# Nanobody variants against a DNA methyltransferase-related protein

The target is a methylated-DNA-[protein]-cysteine S-methyltransferase DNA binding domain-containing protein from Alteromonadales, and the sequence may represent one domain of it. Its site combines an N-terminal strand with nearby helices and loops, including the C-terminal tail.

Target sequence: MIKHVESLSETDKLTPAERIWHTVRLIPPGKVAAYGKIADLAGLPGRARYVGYCLRNLPDSLTLPWHRVLLSSGQIAFKAGTPQAIRQQALLENEHVRVSNNRVNLTEFGWQPSLDVLLHELVF

Starting nanobody (VHH, 122 residues): EVQLVESGGGLVQPGGSLTLSCAASGSTSSIKPMAWYRQAPGKKRELVAGILRSGYAAYMDSVKGRFTISRDNAKNSVYLQMNSLRAEDTAVYYCAAIVLTSGRSGKKLIYWGQGTLVTVSS

Predicted structure:
């Protein structure tokens, strides 16, 4: 007989910022995601600007692939030609992500979390 | 508590189509992902498709391009459109809803429906 309800896992409750950091860490090398998608996957729909805040205020003890997070257009959020935009482009190109005119093609490089990630790895 | 009621199972010929429905009731605002699993006789239950409240969906490899999961948040319902059905798709299909409990320690709970039988046979 199948049970009506089962425990899948027990986990520490994460703050909204910790959920965002956790979600960004899941982006694989060679893939990218928009701020709004990160917010949605972290259970914070509509909080794209808050994702940006969390990445700007990353604790010194954390290393995350912040370079894999882009605007919904695929644009790097830093203005073209700034040191930050140049660094982000270099990090992306090292992972074989093509950057042209400060933009990445999200159809080609957009992260589409697998079924397993969607059901088991996300915290929301 | 969440209750799930599946419907839409039946007998269909290979190459045919079928739509499964699942209606959720109870504490439905706490539901995050919803999913369809299936279990064929003598086999382990397997995850078929899942969908977030936002509509983002993912599928197991063998059903990609043939199955489409969708969700109506206003009706607290999830659907599975199954096209180009094959004998290997024969199974009991279970609706599932995943909830994160509140408190100091979070738990992920999965709620199950009773299942609906899909038989693909000539």
């Amino acid at each position: 007989m199948i049970k009506h309800v089962e425990s899948l896992s027990e986990t520490d409750k994460l703050t909204p910022a910790e959920r965002i950091w956790h979600t960004v860490r899941l982006i694989p090398p060679g893939k990218v995601a928009a701020y709004g998608k990160i917010a949605d996957l972290a259970g914070l729909p509509g909080r794209a600007r808050y994702v940006g805040y969390c990445l700007r205020n990353l604790p010194d003890s954390l290393t995350l692939p912040w370079h894999r997070v882009l605007l919904s257009s695929g644009q790097i959020a830093f203005k073209a030609g700034t040191p930050q935009a140049i660094r982000q482009q270099a990090l992306l190109e090292n992972e074989h992500v093509r950057v042209s005119n400060n933009r990445v093609n999200l159809t080609e490089f957009g992260w589409q979390p697998s079924l397993d990630v969607l059901l088991h790895e996300l915290v929301f | 508590e969440v209750q799930l009621v599946e419907s839409g199972g039946g007998l269909v010929q290979p190459g045919g189509s079928l739509t499964l429905s699942c209606a959720a009731s109870g504490s439905t605002s706490s539901i995050k992902p919803m999913a369809w699993y299936r279990q064929a006789p003598g086999k382990k239950r397997e995850l078929v498709a899942g969908i977030l409240r936002s509509g983002y969906a993912a599928y197991m490899d063998s059903v990609k391009g043939r199955f489409t999961i969708s969700r109506d948040n206003a009706k607290n319902s999830v659907y599975l459109q199954m096209n180009s059905l094959r004998a290997e798709d024969t199974a009991v299909y279970y609706c599932a809803a995943i909830v994160l409990t509140s408190g100091r320690s979070g738990k992920k709970l999965i709620y199950w429906g009773q299942g609906t039988l899909v038989t693909v046979s000539s």

Numbering is sequential along each chain and follows no antibody scheme. All structures and effects on binding described here are computed, not measured. Each design is made from, and compared with, the best so far, called the incumbent.

## 1. Y111L

Y111L, in CDR3, comes out level with the starting design in the prediction. Tyrosine lies against target H4 and V5, whereas leucine reaches only V5. Elsewhere, binder A35 meets target L119 and binder L52 meets target L122. The ring appears dispensable, but the edit is not kept.

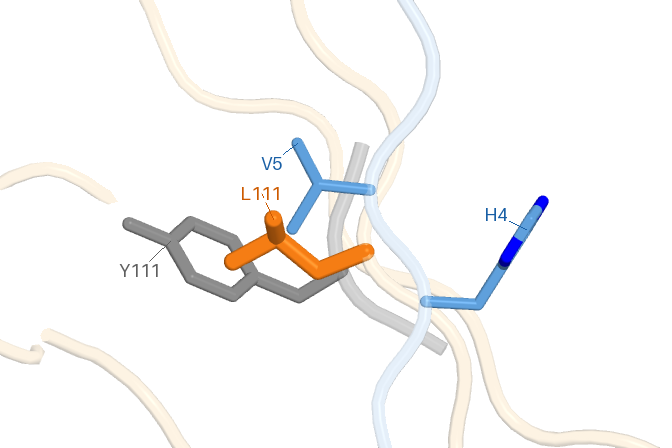
Y111L beside target H4 and V5, with the old side chain gray, the new one orange and target residues blue. Each close-up shows one of several predicted models, with close polar atoms joined by dashes; some don't hold up in repeat predictions, and the text doesn't count them.

## 2. Y59W

The CDR2 edit Y59W is computed to be unfavorable. Both aromatic side chains only graze target L115, so the contacts do not explain the loss.

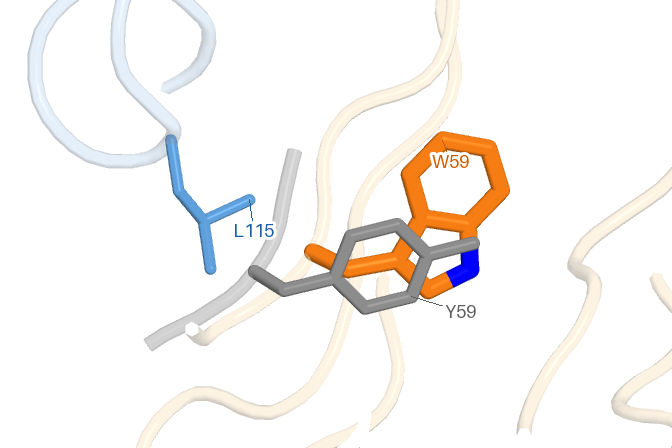
Y59W with target L115.

## 3. Y111R

With Y111R in CDR3, the prediction is essentially unchanged. Like leucine, arginine retains target V5 and gives up H4, suggesting that this position accepts quite different chemistries. Tyrosine stays.

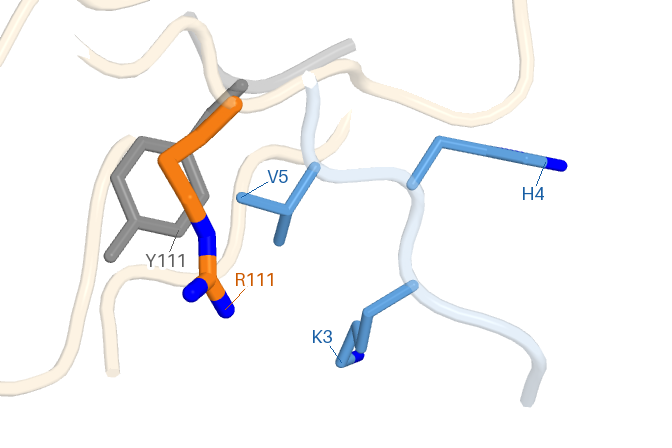
Y111R with target K3, H4 and V5.

## 4. I110F

I110F, also in CDR3, comes out behind in the prediction. Isoleucine forms a backbone hydrogen bond with target E6 and rests against E6 and L8, while phenylalanine merely brushes H4, V5 and E6. Binder I98 also loses target L8 and L119, and binder G106 loses its backbone bond to target T11. The larger ring probably disturbs the pairing of CDR3 with the target strand.

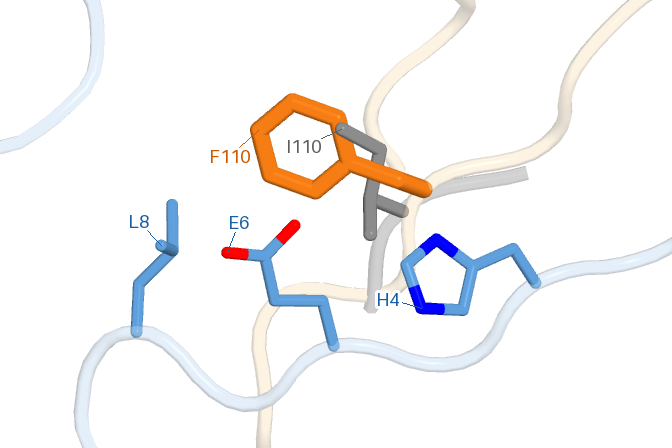
I110F with target H4, E6 and L8.

## 5. S105E

The CDR3 edit S105E is computed to be neutral and is set aside. Serine has only marginal contact with target T11. Glutamate sits near the similarly charged target E10, an unpromising arrangement that nevertheless carries no clear cost.

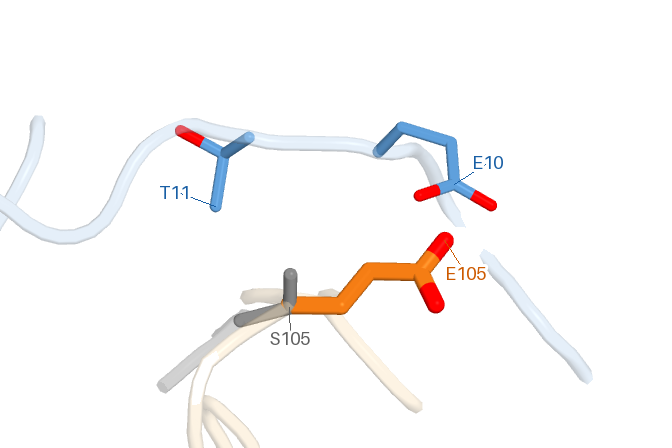
S105E with target E10 and T11.

## 6. R104N

R104N, in CDR3, ties with the incumbent in the prediction. Arginine skims target K13, and asparagine skims D12 and K13. Neither side chain seems to contribute much, and arginine remains.

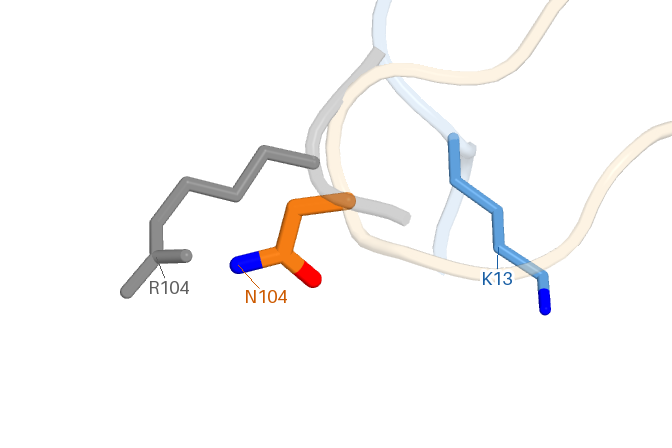
R104N with target K13.

## 7. Y56R

In CDR2, Y56R makes no appreciable computed difference. Tyrosine contacts target P113 and L118 and hydrogen-bonds to the P113 backbone. Arginine instead lies against target K37 and L41 and forms a salt bridge with D40. That bridge may be offset by the lost contacts and the positive charge of K37. The starting design remains the incumbent.

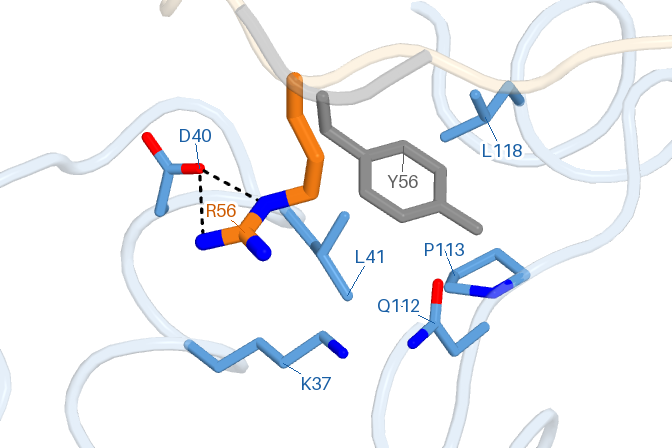
Y56R with target K37, D40, L41, Q112, P113 and L118.

## 8. L52F

L52F, in CDR2, comes out far behind in the prediction. Leucine makes a hydrophobic contact with target L118, but with phenylalanine the binder cannot be placed reliably. The ring may be too bulky, although there are no dependable new contacts to confirm this.

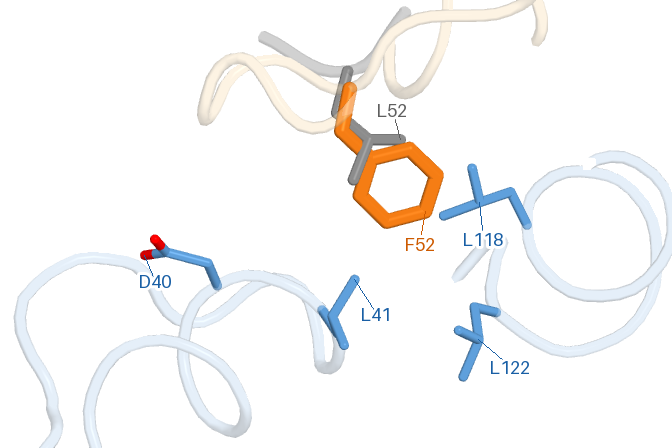
L52F with target D40, L41, L118 and L122.

## 9. G106V

The CDR3 edit G106V is computed to be favorable and gives a new incumbent. Valine preserves glycine's backbone hydrogen bond with target T11 and adds contact with K13. Its branched side chain may also favor the extended shape needed for strand pairing. Elsewhere, binder K32 and P33 gain target V123, while binder S54 and Y56 lose their hydrogen bonds to target D40 and P113, so the effect is not purely local.

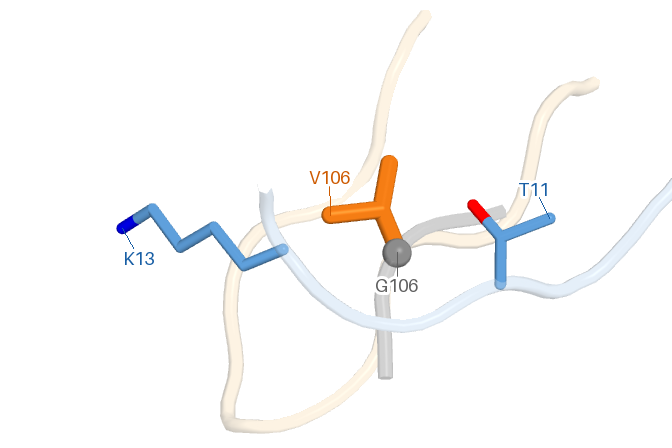
G106V with target T11 and K13.

## 10. P33M

P33M, in CDR1, comes out ahead in the prediction and is carried forward with G106V. Proline touches target L119 and V123, whereas methionine reaches L118. A flexible nonpolar chain plausibly fits this leucine-rich helix better. The hydrogen bonds from binder S54 and Y56 to target D40 and the P113 backbone also return.

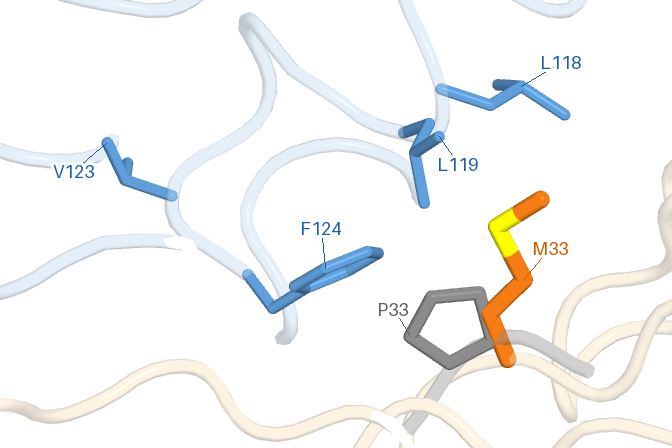
P33M with target L118, L119, V123 and F124.

## 11. V106D

The prediction scarcely moves with V106D in CDR3. Aspartate keeps both the backbone bond to target T11 and the contact with K13. Since it does about as well as valine, the gain over glycine may reflect having a side chain against K13 more than hydrophobicity or strand preference. Valine is retained.

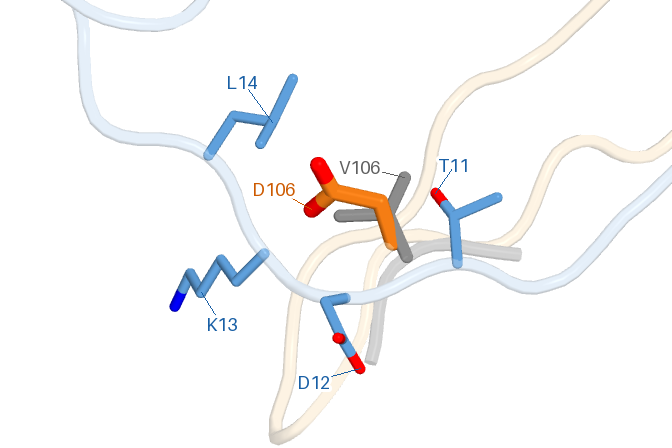
V106D with target T11, D12, K13 and L14.

## 12. S54A+S105K

Together, S54A in CDR2 and S105K in CDR3 are computed to be favorable, and both enter the incumbent. At binder position 54, a hydrogen bond to target D40 becomes a simple packing contact. At position 105, serine's hydrogen bond to target E10 is lost, but lysine lies along E10 and D12 and forms a salt bridge with D12. Binder R104 also gains a backbone bond with target K13. Positive charge suits this acidic stretch, though neither edit is tested alone and the credit cannot be divided.

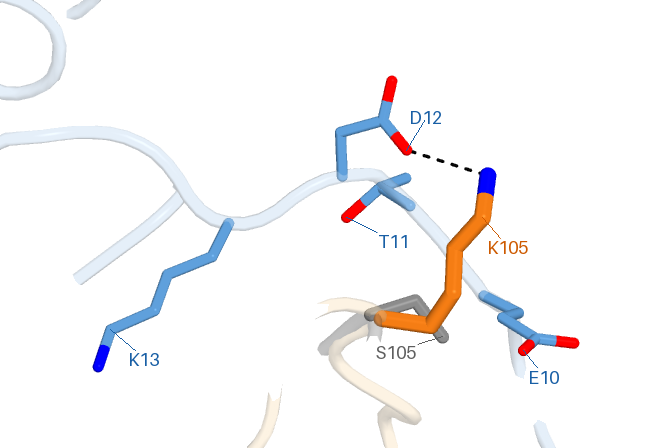
S105K with target E10, T11, D12 and K13.

## 13. G50N+A58G

The CDR2 pair G50N+A58G falls far behind in the prediction. Binder position 50 goes from grazing target L115 and L118 to grazing Q112 and L118. At position 58, removing the methyl group forfeits the contact with target L115. Binder L47 loses target L119, and binder L52 trades target L118 and F124 for D40. The binder seems to shift on the hydrophobic surface, and either edit could be responsible.

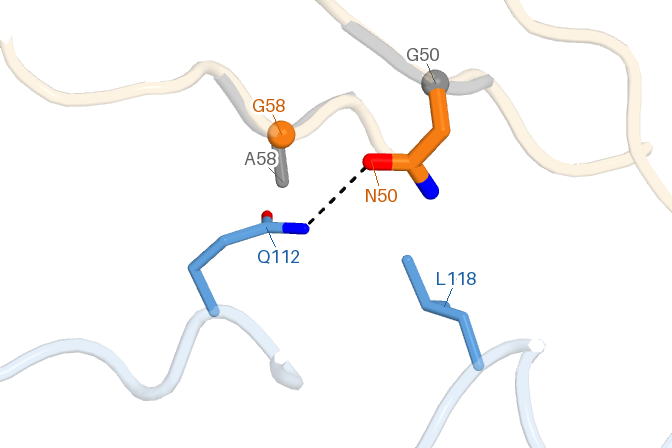
G50N+A58G with target Q112 and L118, the old binder superimposed on the new pose.

## 14. M33Y

M33Y, in CDR1, is computed to be strongly unfavorable. In the incumbent, methionine contacts target L118 and F124, while tyrosine contacts L118 and L119. Binder L52 also loses target L41 and F124. A large, rigid ring may fit poorly here and disturb its neighbors, which a new hydrogen bond from binder Y56 to target D40 apparently cannot offset.

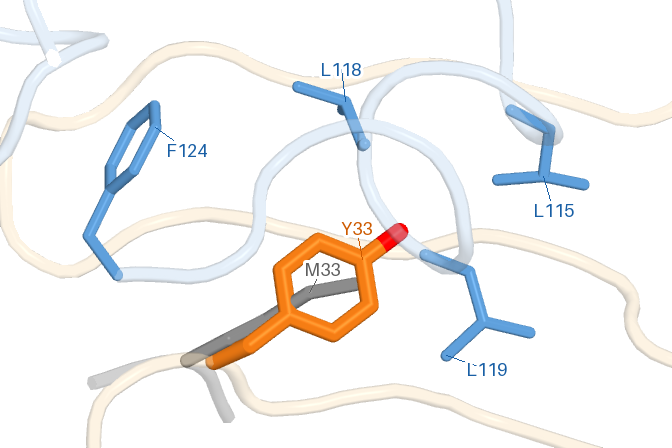
M33Y with target L115, L118, L119 and F124.

## 15. G103L

With G103L in CDR3, the design comes out behind in the prediction. Glycine hardly reaches target K13, whereas leucine contacts L8, K13 and L14 and forms a backbone bond with D12. However, binder K105 loses its salt bridge to target D12, and binder L47 loses target L119. The new contacts seem to displace more useful ones.

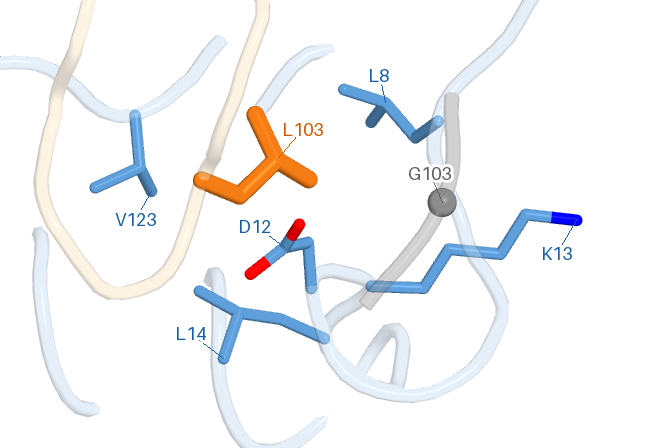
G103L with target L8, D12, K13, L14 and V123, the old binder superimposed on the new pose.

## 16. K105R

K105R, in CDR3, is computed to be neutral, so lysine stays. Arginine keeps the salt bridge to target D12, adds another to E10, hydrogen-bonds to the E10 backbone and touches T11. Lysine may already supply most of what a positive charge can offer here.

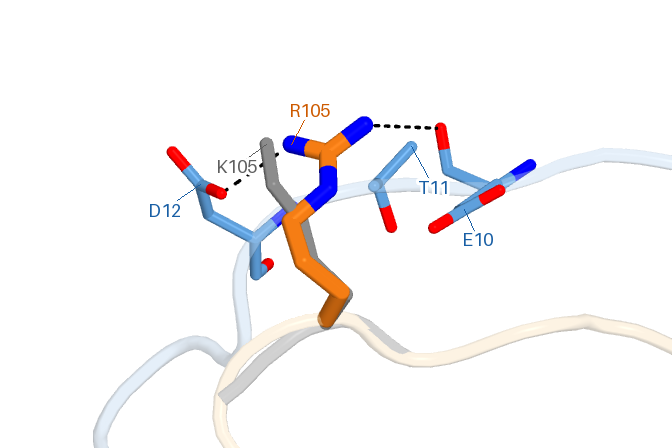
K105R with target E10, T11 and D12.

## The final design and what the target asks of a binder

The best is design 12, which carries P33M+S54A+S105K+G106V. It comes out far ahead of the starting design in the prediction, with a confidently modelled interface.

Final sequence: EVQLVESGGGLVQPGGSLTLSCAASGSTSSIKMMAWYRQAPGKKRELVAGILRAGYAAYMDSVKGRFTISRDNAKNSVYLQMNSLRAEDTAVYYCAAIVLTSGRKVKKLIYWGQGTLVTVSS

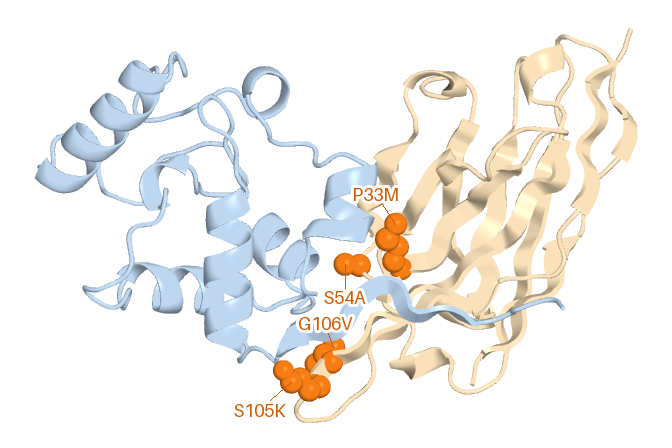
The final complex, with the target pale blue, the binder pale orange and side chains that differ from the start as orange spheres.

The predictions favor a binder that pairs with the target's N-terminal strand and its flanks, from H4 to K13, through the backbones of binder R104, V106, K108, I110 and W112. Along this segment they prefer isoleucine to phenylalanine at 110, glycine to leucine at 103, and a side chain at 106 that reaches target K13. Lysine and arginine serve similarly at 105, although the gain there is seen only together with A54. Positions 104 and 111 tolerate the replacements tried.

They also favor covering target L115, L118, L119 and F124 with aliphatic side chains: flexible M33, small A58, and L47, L52, I98 and L100 of the binder. The main things to avoid are the aromatic replacements tried at binder positions 33, 52 and 110, tryptophan at 59, and G50N+A58G. Extra contacts bring no reliable predicted benefit, especially when they disturb the strand pairing or this hydrophobic fit.